Residue swaps at the interface between a designed minibinder and ribosomal protein uL18

The binder covers a largely basic patch on bacterial large ribosomal subunit protein uL18, formed by a strand, a glycine-containing loop and the ends of two helices. In the ribosome, uL18 binds 5S ribosomal RNA. All structures and binding effects described here are computed, not measured, however plausible they look.

Target, uL18: MSKSSDKKIRFERRRNRSRRQNRFHAERYRLVISRSLKNISAQIIDDLQGSTLVSASTLDKNLQNKLKKAASKINQSKLVGEALAAKAKVKDIEKVVFDRNGLPYHGRVKALADGARAGGLVF
Starting binder, 88 residues: GPEPVRYSPEDVEAAAARMEEMLADGSAAKYGVSPEMFRELIDALRRDPGNAIAVIERVRARAQAEGLPFDFDDDDLWDIIQEVRAQQ

This is the structural model for those sequences.
């Protein structure tokens, strides 16, 4: 074998080990928060497949009646967390890693987490 | 458990100054707070910058008692503080 072929084979073996280690570290799905001035959303992501399994947000059409009755952005965030957990339950998702996405754990982010836990998600 | 959020008085005073600009140019309307209550909030934050979270809740309670809209929360203050820090 030439030196060029040997280097390419070793490089691919290192990449494969790194991907395998990341897969072990990402066995739990990841709950990711996104917050703007008026809206909050959350997704549960399968990092191994690079796909979103469920999502919920204050823009969801199915939530609008409940959101209209909420007194605050805090209460709306709790409702989004509960809705996310309900969708997760349909897909047999229970245990997740909570990802604040750089936001502080208080206010609307905390309320969403409280709602998600009340709906049965574990993190 | 969750870590408590604390704002330095310096950050709160800088945020209040930014909020004055928002009131003056009309962009404060995005927070769903009447101009009167937004000014009350600015003044209250400047009087007691070490207790910003308690100040926001006190002004909210007053607005509710008077039937005035007050959609500003401490997440909004945190966002303003980050905006001011990024400009410096």
């Amino acid at each position: 074998m030439s030196k060029s072929s040997d280097k390419k084979i070793r490089f691919e073996r290192r990449r494969n080990r790194s991907r395998r280690q990341n897969r072990f570290h990402a066995e739990r799905y990841r709950l990711v928060i996104s917050r703007s001035l008026k809206n909050i959303s959350a997704q549960i992501i399968d990092d191994l497949q690079g796909s979103t399994l469920v999502s919920a947000s204050t823009l969801d059409k199915n939530l609008q009646n409940k959101l209209k009755k909420a007194a605050s952005k805090i209460n709306q965030s709790k409702l989004v967390g509960e809705a996310l957990a309900a969708k997760a339950k349909v897909k047999d998702i229970e245990k997740v890693v909570f990802d604040r996405n750089g936001l502080p754990y208080h206010g609307r982010v905390k309320a969403l987490a409280d709602g998600a836990r009340a709906g049965g998600l574990v993190f | 458990g969750p870590e408590p959020v604390r704002y330095s008085p310096e950050d709160v005073e800088a945020a209040a100054a930014r909020m004055e600009e928002m009131l003056a140019d009309g962009s404060a309307a995005k927070y769903g707070v009447s101009p009167e209550m937004f000014r009350e909030l600015i003044d209250a934050l400047r009087r007691d910058p070490g207790n910003a979270i308690a100040v926001i809740e006190r002004v909210r309670a007053r607005a509710q008692a008077e039937g005035l809209p007050f959609d500003f929360d401490d997440d909004d203050l945190w966002d303003i503080i980050q905006e001011v820090r990024a400009q410096q």

On the target, the patch includes Arg35 and Leu37, then Lys73, and then Pro104, His106 and Arg108. The binder meets it mostly with one acidic stretch. Binder Asp73, Asp75 and Asp76 form salt bridges with target Arg108, Asp76 also pairs with target Lys73, and Asp79 pairs with target Arg35. Binder Asp71 lies against target Lys73 and bonds to it through its backbone. Around these charges, binder Trp78 covers target Pro104, Val5 touches target His106, and Lys30 and Tyr31 lie over target Leu37. The starting design is the first current lead.

1. The swap is p.Asp79Ser, in the binder's last helix, where Asp79 forms a salt bridge with target Arg35. The mutant ranks far lower, and the starting design remains the current lead. No reliable placement emerges for Ser79, so its contacts cannot be read. Serine is polar but uncharged, so the likely cost is the ionic pairing with Arg35.

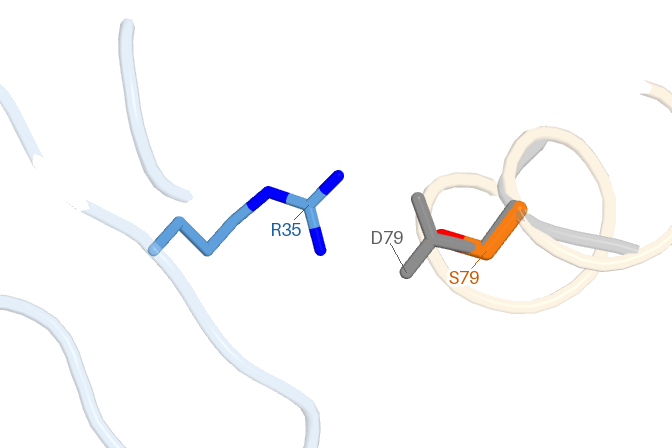
Close-up of p.Asp79Ser laid onto the earlier design's pose, with the old side chain in gray, the new one in orange and target Arg35 in blue. The close-ups each come from a single predicted structure, whose polar contacts are dashed; the description keeps to bonds found in a majority of the models.

2. This mutant combines p.Asp71Ala and p.Asp79Asn. Asp71, in a binder loop, touches target Lys73 and forms a backbone hydrogen bond to it; Asp79 pairs with target Arg35. Predicted binding is far weaker, and the lead does not change. Neither new residue has a dependable position. Both swaps remove a negative charge facing a basic residue, which probably hurts, but the pair cannot show how much each contributes.

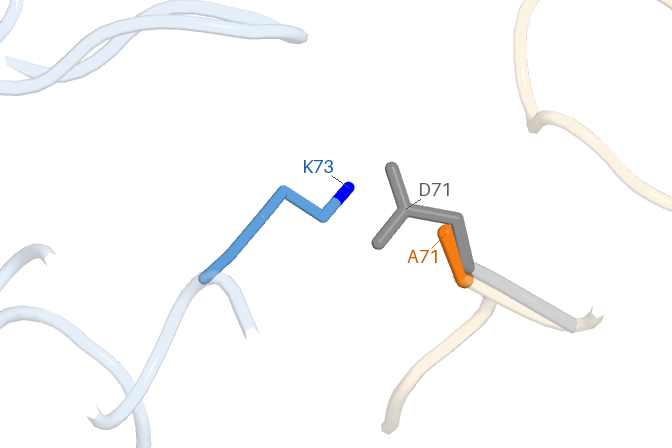
Close-up of p.Asp71Ala laid onto the earlier design's pose, with target Lys73.

3. The swap is p.Tyr31Asn, in the binder's second helix, where the tyrosine lies against target Leu37. The mutant ranks far below the current lead, which is kept. The model gives no trustworthy contacts for Asn31. Asparagine is smaller, more polar and lacks an aromatic ring, so it is probably a poorer partner for leucine.

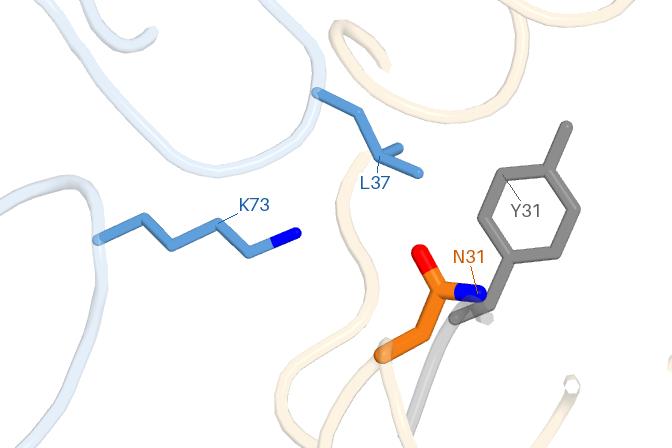
Close-up of p.Tyr31Asn, with target Leu37 and Lys73.

4. The swap is p.Asp73Gly, in the loop leading into the last helix, where Asp73 forms a salt bridge with target Arg108. Predicted binding is much weaker, and the starting design still leads. The pose around Gly73 is unresolved. Glycine has no side chain to offer the arginine, so loss of the charge pair is the likely reason.

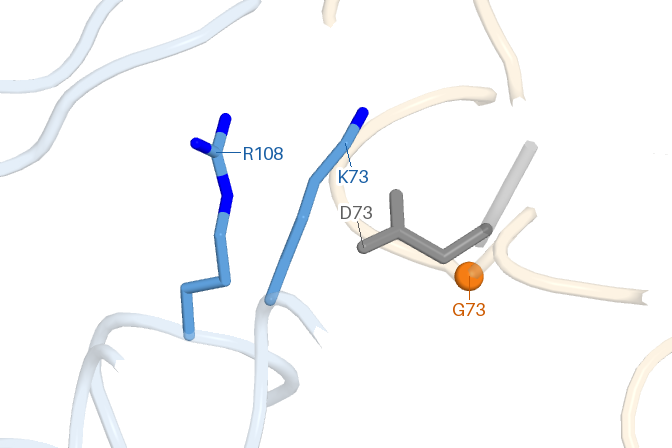
Close-up of p.Asp73Gly, with target Lys73 and Arg108.

5. Two swaps come together: p.Pro4Glu, in the binder's N-terminal loop, and p.Gln64Leu, in its fourth helix. Neither old residue has a lasting contact with the target. The mutant ranks higher and becomes the current lead, carrying both swaps forward. Glu4 and Leu64 also make no lasting contact, though neighboring binder Val5 now reaches target Pro104 as well as His106. The contacts do not explain the gain, and the two swaps cannot be credited separately.

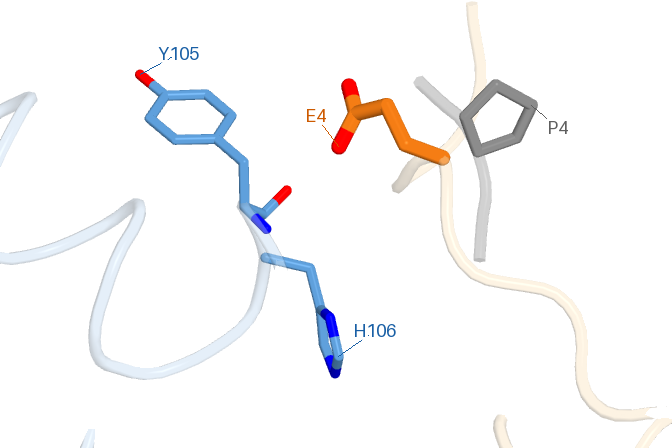
Close-up of p.Pro4Glu, with target Tyr105 and His106.

6. The swap is p.Asp75Lys, in the last helix. In the current lead, Asp75 touches target Arg35, Gly107 and Arg108, forms a salt bridge with Arg108, and hydrogen-bonds to His106 and to the backbone of Arg108. The mutant ranks far lower and is dropped. No dependable contacts can be assigned to Lys75. A positive charge here would probably be repelled by the target's arginines.

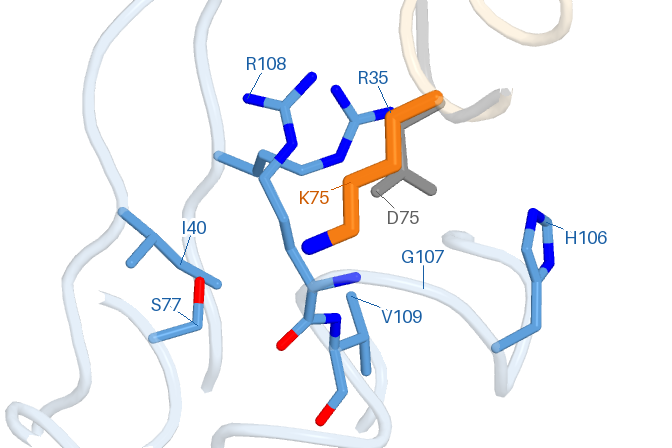
Close-up of p.Asp75Lys laid onto the earlier design's pose, with target Arg35, His106, Gly107 and Arg108 among the residues drawn.

7. The swap is p.Asp79Trp, at the position that pairs with target Arg35. Predicted binding falls far below that of the current lead, which stays in place. The placement of Trp79 is uncertain. Tryptophan is bulky and uncharged, so it probably cannot replace the aspartate's ionic contact.

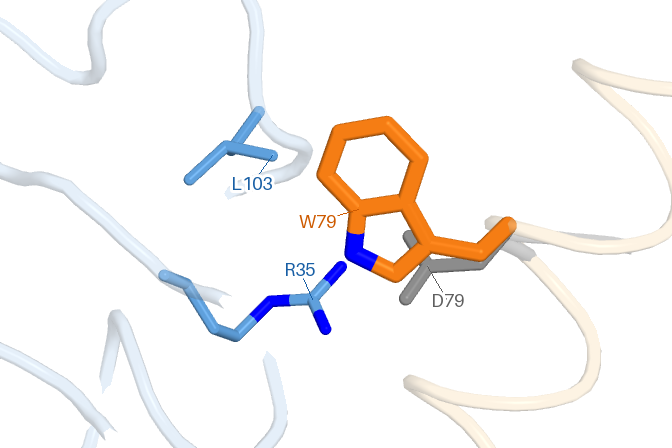
Close-up of p.Asp79Trp laid onto the earlier design's pose, with target Arg35 and Leu103.

8. The swap is p.Trp78Phe, in the last helix, where the tryptophan lies over target Leu103 and Pro104. The mutant ranks lower, though not drastically so, and the lead is unchanged. Phe78 still covers Pro104 but no longer reaches Leu103. Phenylalanine keeps an aromatic ring but is smaller, which likely accounts for the lost contact.

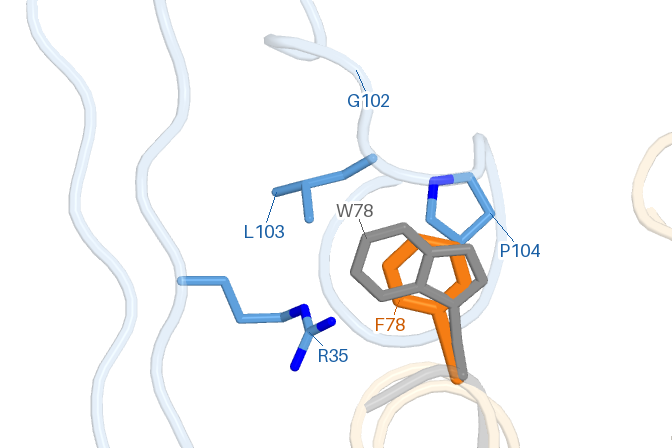
Close-up of p.Trp78Phe with the old binder laid onto the new pose, and target Arg35, Gly102, Leu103 and Pro104.

9. This mutant joins p.Asp74Lys and p.Trp78Val, both in the last helix. Asp74 only grazes target His106 and Gly107, while Trp78 covers Leu103 and Pro104. Predicted binding is far weaker, so neither swap is kept. No clear contacts emerge for either new residue. Valine offers much less surface than tryptophan, a probable part of the loss, but the effect of Lys74 cannot be separated from it.

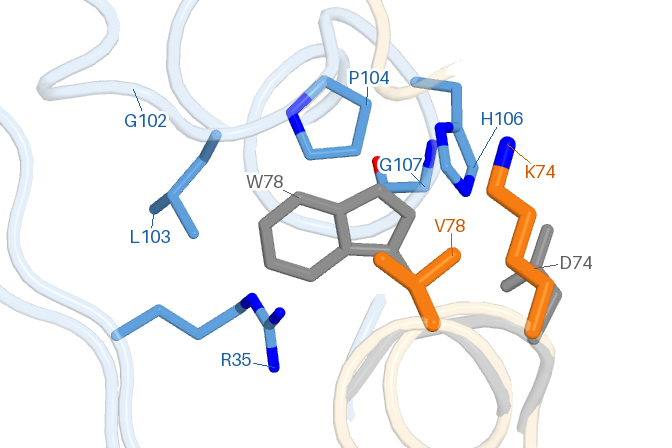
Close-up of p.Asp74Lys and p.Trp78Val laid onto the earlier design's pose, with target Leu103, Pro104, His106 and Gly107 among the residues drawn.

10. The swap is p.Asp73Gln, at the loop position whose aspartate forms a salt bridge with target Arg108. The mutant ranks lower than the current lead, which is retained. Gln73 has no well-defined position in the model. Glutamine is polar but neutral, so it probably cannot replace the charge pairing with arginine.

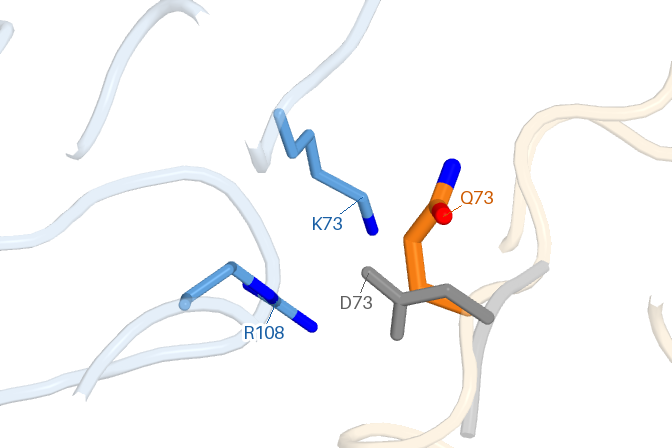
Close-up of p.Asp73Gln laid onto the earlier design's pose, with target Lys73 and Arg108.

11. The paired swaps are p.Tyr31Ile and p.Asp71Glu. Tyr31 lies against target Leu37; Asp71 touches target Lys73 and bonds to it through its backbone. The mutant ranks far lower, and the lead holds. Contacts for both new residues remain undetermined. Isoleucine loses the aromatic ring and glutamate is longer than aspartate; either change could matter, and this pair does not separate them.

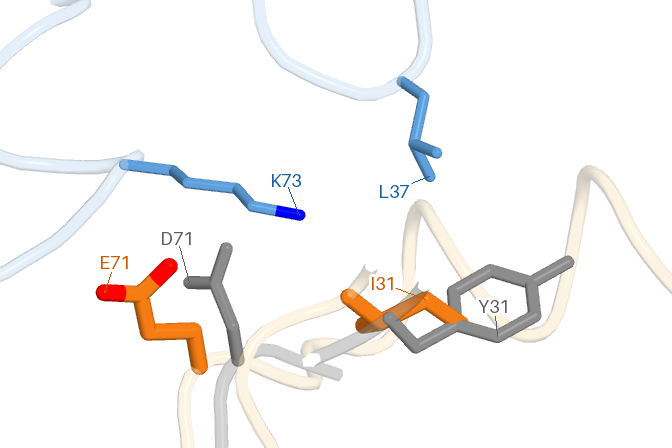
Close-up of p.Tyr31Ile and p.Asp71Glu, with target Leu37 and Lys73.

12. The swap is p.Glu3Val, in the N-terminal loop, where the glutamate makes only slight contact with target Tyr105. Predicted binding is weaker, and Glu3 is kept. Val3 makes the same slight contact with Tyr105, so the contacts do not explain the drop.

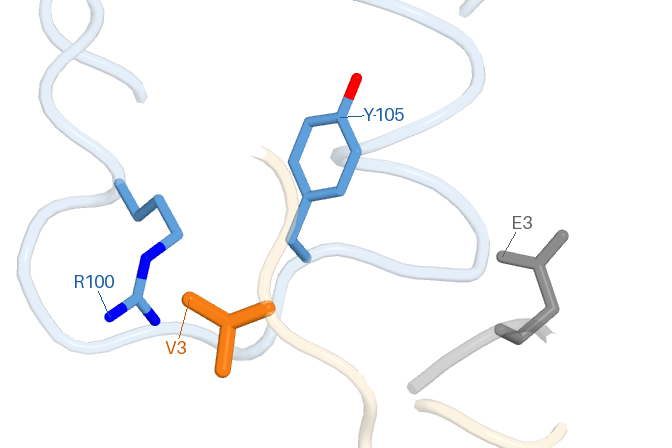
Close-up of p.Glu3Val with the old binder laid onto the new pose, and target Arg100 and Tyr105.

13. This mutant carries p.Glu3Trp and p.Trp78Glu. Glu3 brushes target Tyr105, and Trp78 covers target Leu103 and Pro104. It ranks far below the current lead, which stands. Neither new side chain can be placed with any certainty. A charged glutamate is probably a poor match for the nonpolar leucine and proline, though Trp3 may also contribute.

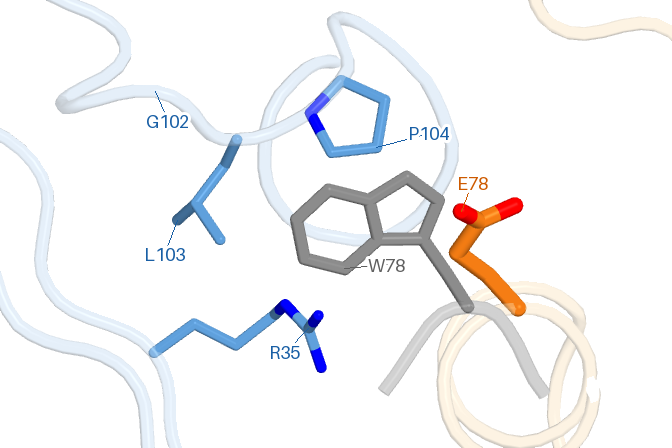
Close-up of p.Trp78Glu, with target Arg35, Gly102, Leu103 and Pro104.

14. The swaps are p.Asp75Gln and p.Asp79Glu. Asp75 makes the dense set of contacts around target Arg108 and His106, and Asp79 pairs with target Arg35. Predicted binding is weaker, and the lead stays. The binder now sits differently: Gln75 touches Arg35 and Arg108, hydrogen-bonds to Arg108 and also to the backbone of Ser36, while Glu79 rests on Leu37. Both original salt bridges are gone, a likely cost that cannot be divided between the swaps.

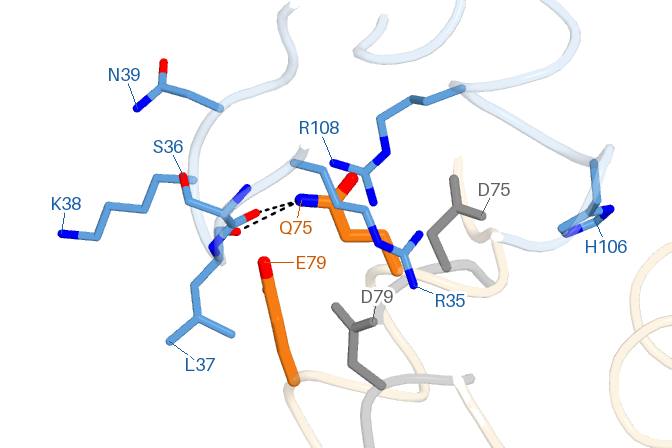
Close-up of p.Asp75Gln and p.Asp79Glu, with target Arg35, Ser36, Leu37 and Arg108 among the residues drawn.

15. The swap is p.Asp75Glu, which keeps the negative charge at the position bonded to target His106 and Arg108. The mutant nevertheless ranks far lower and is not carried forward. The model does not settle where Glu75 goes. Glutamate is longer than aspartate, so the site probably depends on side-chain length as well as charge.

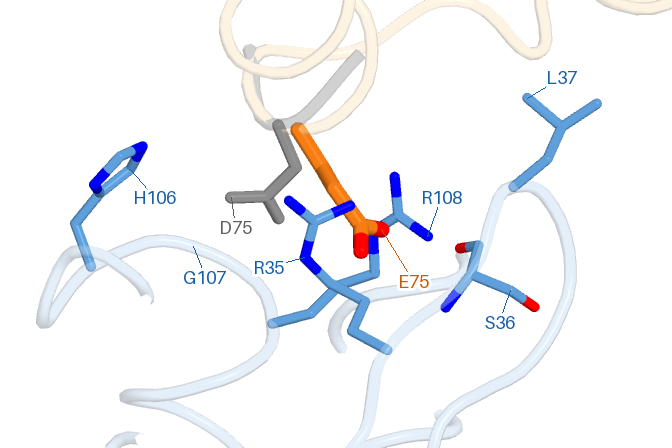
Close-up of p.Asp75Glu laid onto the earlier design's pose, with target Arg35, His106, Gly107 and Arg108 among the residues drawn.

16. Here p.Lys30Tyr, in the second helix, accompanies p.Trp78Asp, in the last. Lys30 lies over target Leu37, and Trp78 covers target Leu103 and Pro104. Predicted binding is far weaker, leaving the lead as it was. Neither new residue has a reliable pose. Aspartate is small and charged, probably a poor substitute for tryptophan on a nonpolar surface, but the part played by Tyr30 is unknown.

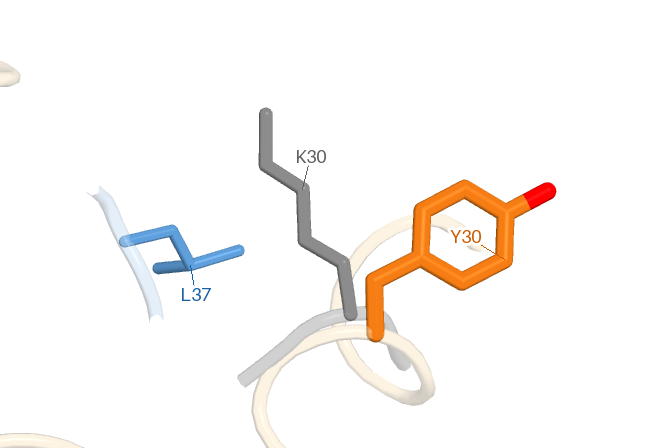
Close-up of p.Lys30Tyr laid onto the earlier design's pose, with target Leu37.

17. The swap is p.Asp74Pro, at the start of the last helix, where Asp74 makes only a glancing contact with target His106 and Gly107. The mutant ranks far higher and becomes the current lead. Pro74 now sits firmly against His106. Elsewhere, binder Tyr7 gains a hydrogen bond to His106, Arg60 gains one to target Ser72, and Asp71 touches Ser72, while Tyr31 loses its contact with Leu37. Proline's nonpolar ring probably suits the face of the histidine better than a charged aspartate does.

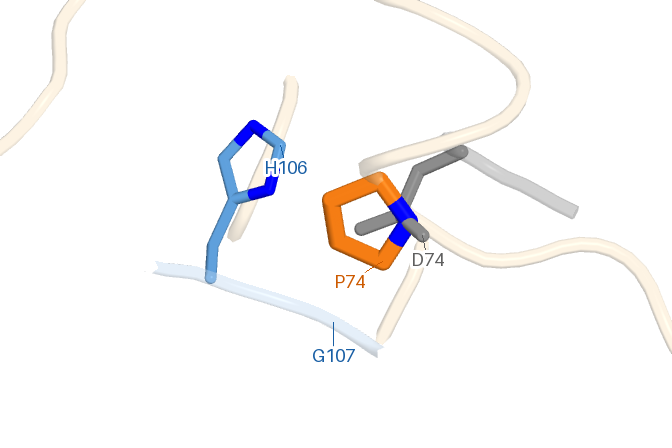
Close-up of p.Asp74Pro, with target His106 and Gly107.

This mutant is the best design overall, and it ranks far above the starting binder. It carries three swaps: p.Pro4Glu, p.Gln64Leu and p.Asp74Pro.

Final binder: GPEEVRYSPEDVEAAAARMEEMLADGSAAKYGVSPEMFRELIDALRRDPGNAIAVIERVRARALAEGLPFDFDPDDLWDIIQEVRAQQ

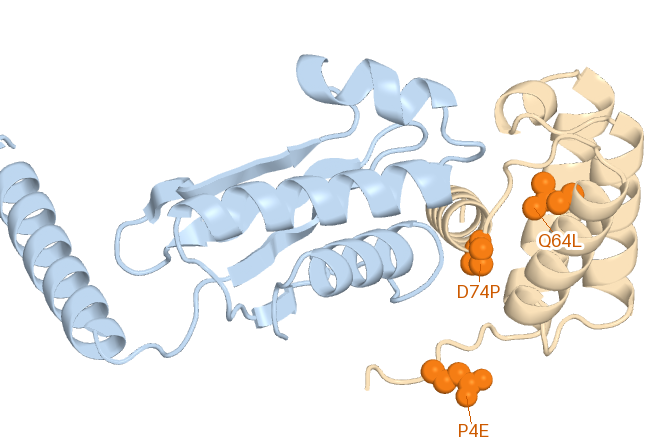
The whole final complex, with the target in pale blue, the binder in pale orange and the side chains that differ from the start shown as orange spheres.

What this target wants from a binder

The predictions favor a short, precisely placed acidic stretch facing the target's basic residues. Binder position 75 is the most demanding: aspartate bonds with target Arg35, His106 and Arg108, and both lysine and the longer glutamate rank far lower. Position 79 also favors aspartate, opposite Arg35; serine and tryptophan each cost a great deal, while asparagine and glutamate were seen only beside other swaps. Position 73 favors aspartate for Arg108, with glycine far worse and glutamine worse. Asp76 pairs with Lys73 and Arg108 but is untested, and Asp71 was changed only in pairs, so its own weight is unclear.

Between the charges, the surface favors nonpolar contact. Position 78 wants a large aromatic side chain over Pro104: phenylalanine ranks lower than tryptophan, and valine, glutamate and aspartate appear only in pairs that rank far lower. Position 74 favors proline against His106, so not every residue in the acidic stretch needs a charge. Tyrosine at position 31 is preferred to asparagine, yet the final design ranks far higher without its contact with Leu37, so that contact is not essential in every context.

The predictions advise against removing or reversing the charge at position 75, lengthening its side chain, or shrinking Trp78. Glu3 is worth keeping, although its contacts do not show why. The benefit of Glu4 and Leu64 belongs, for now, to the pair.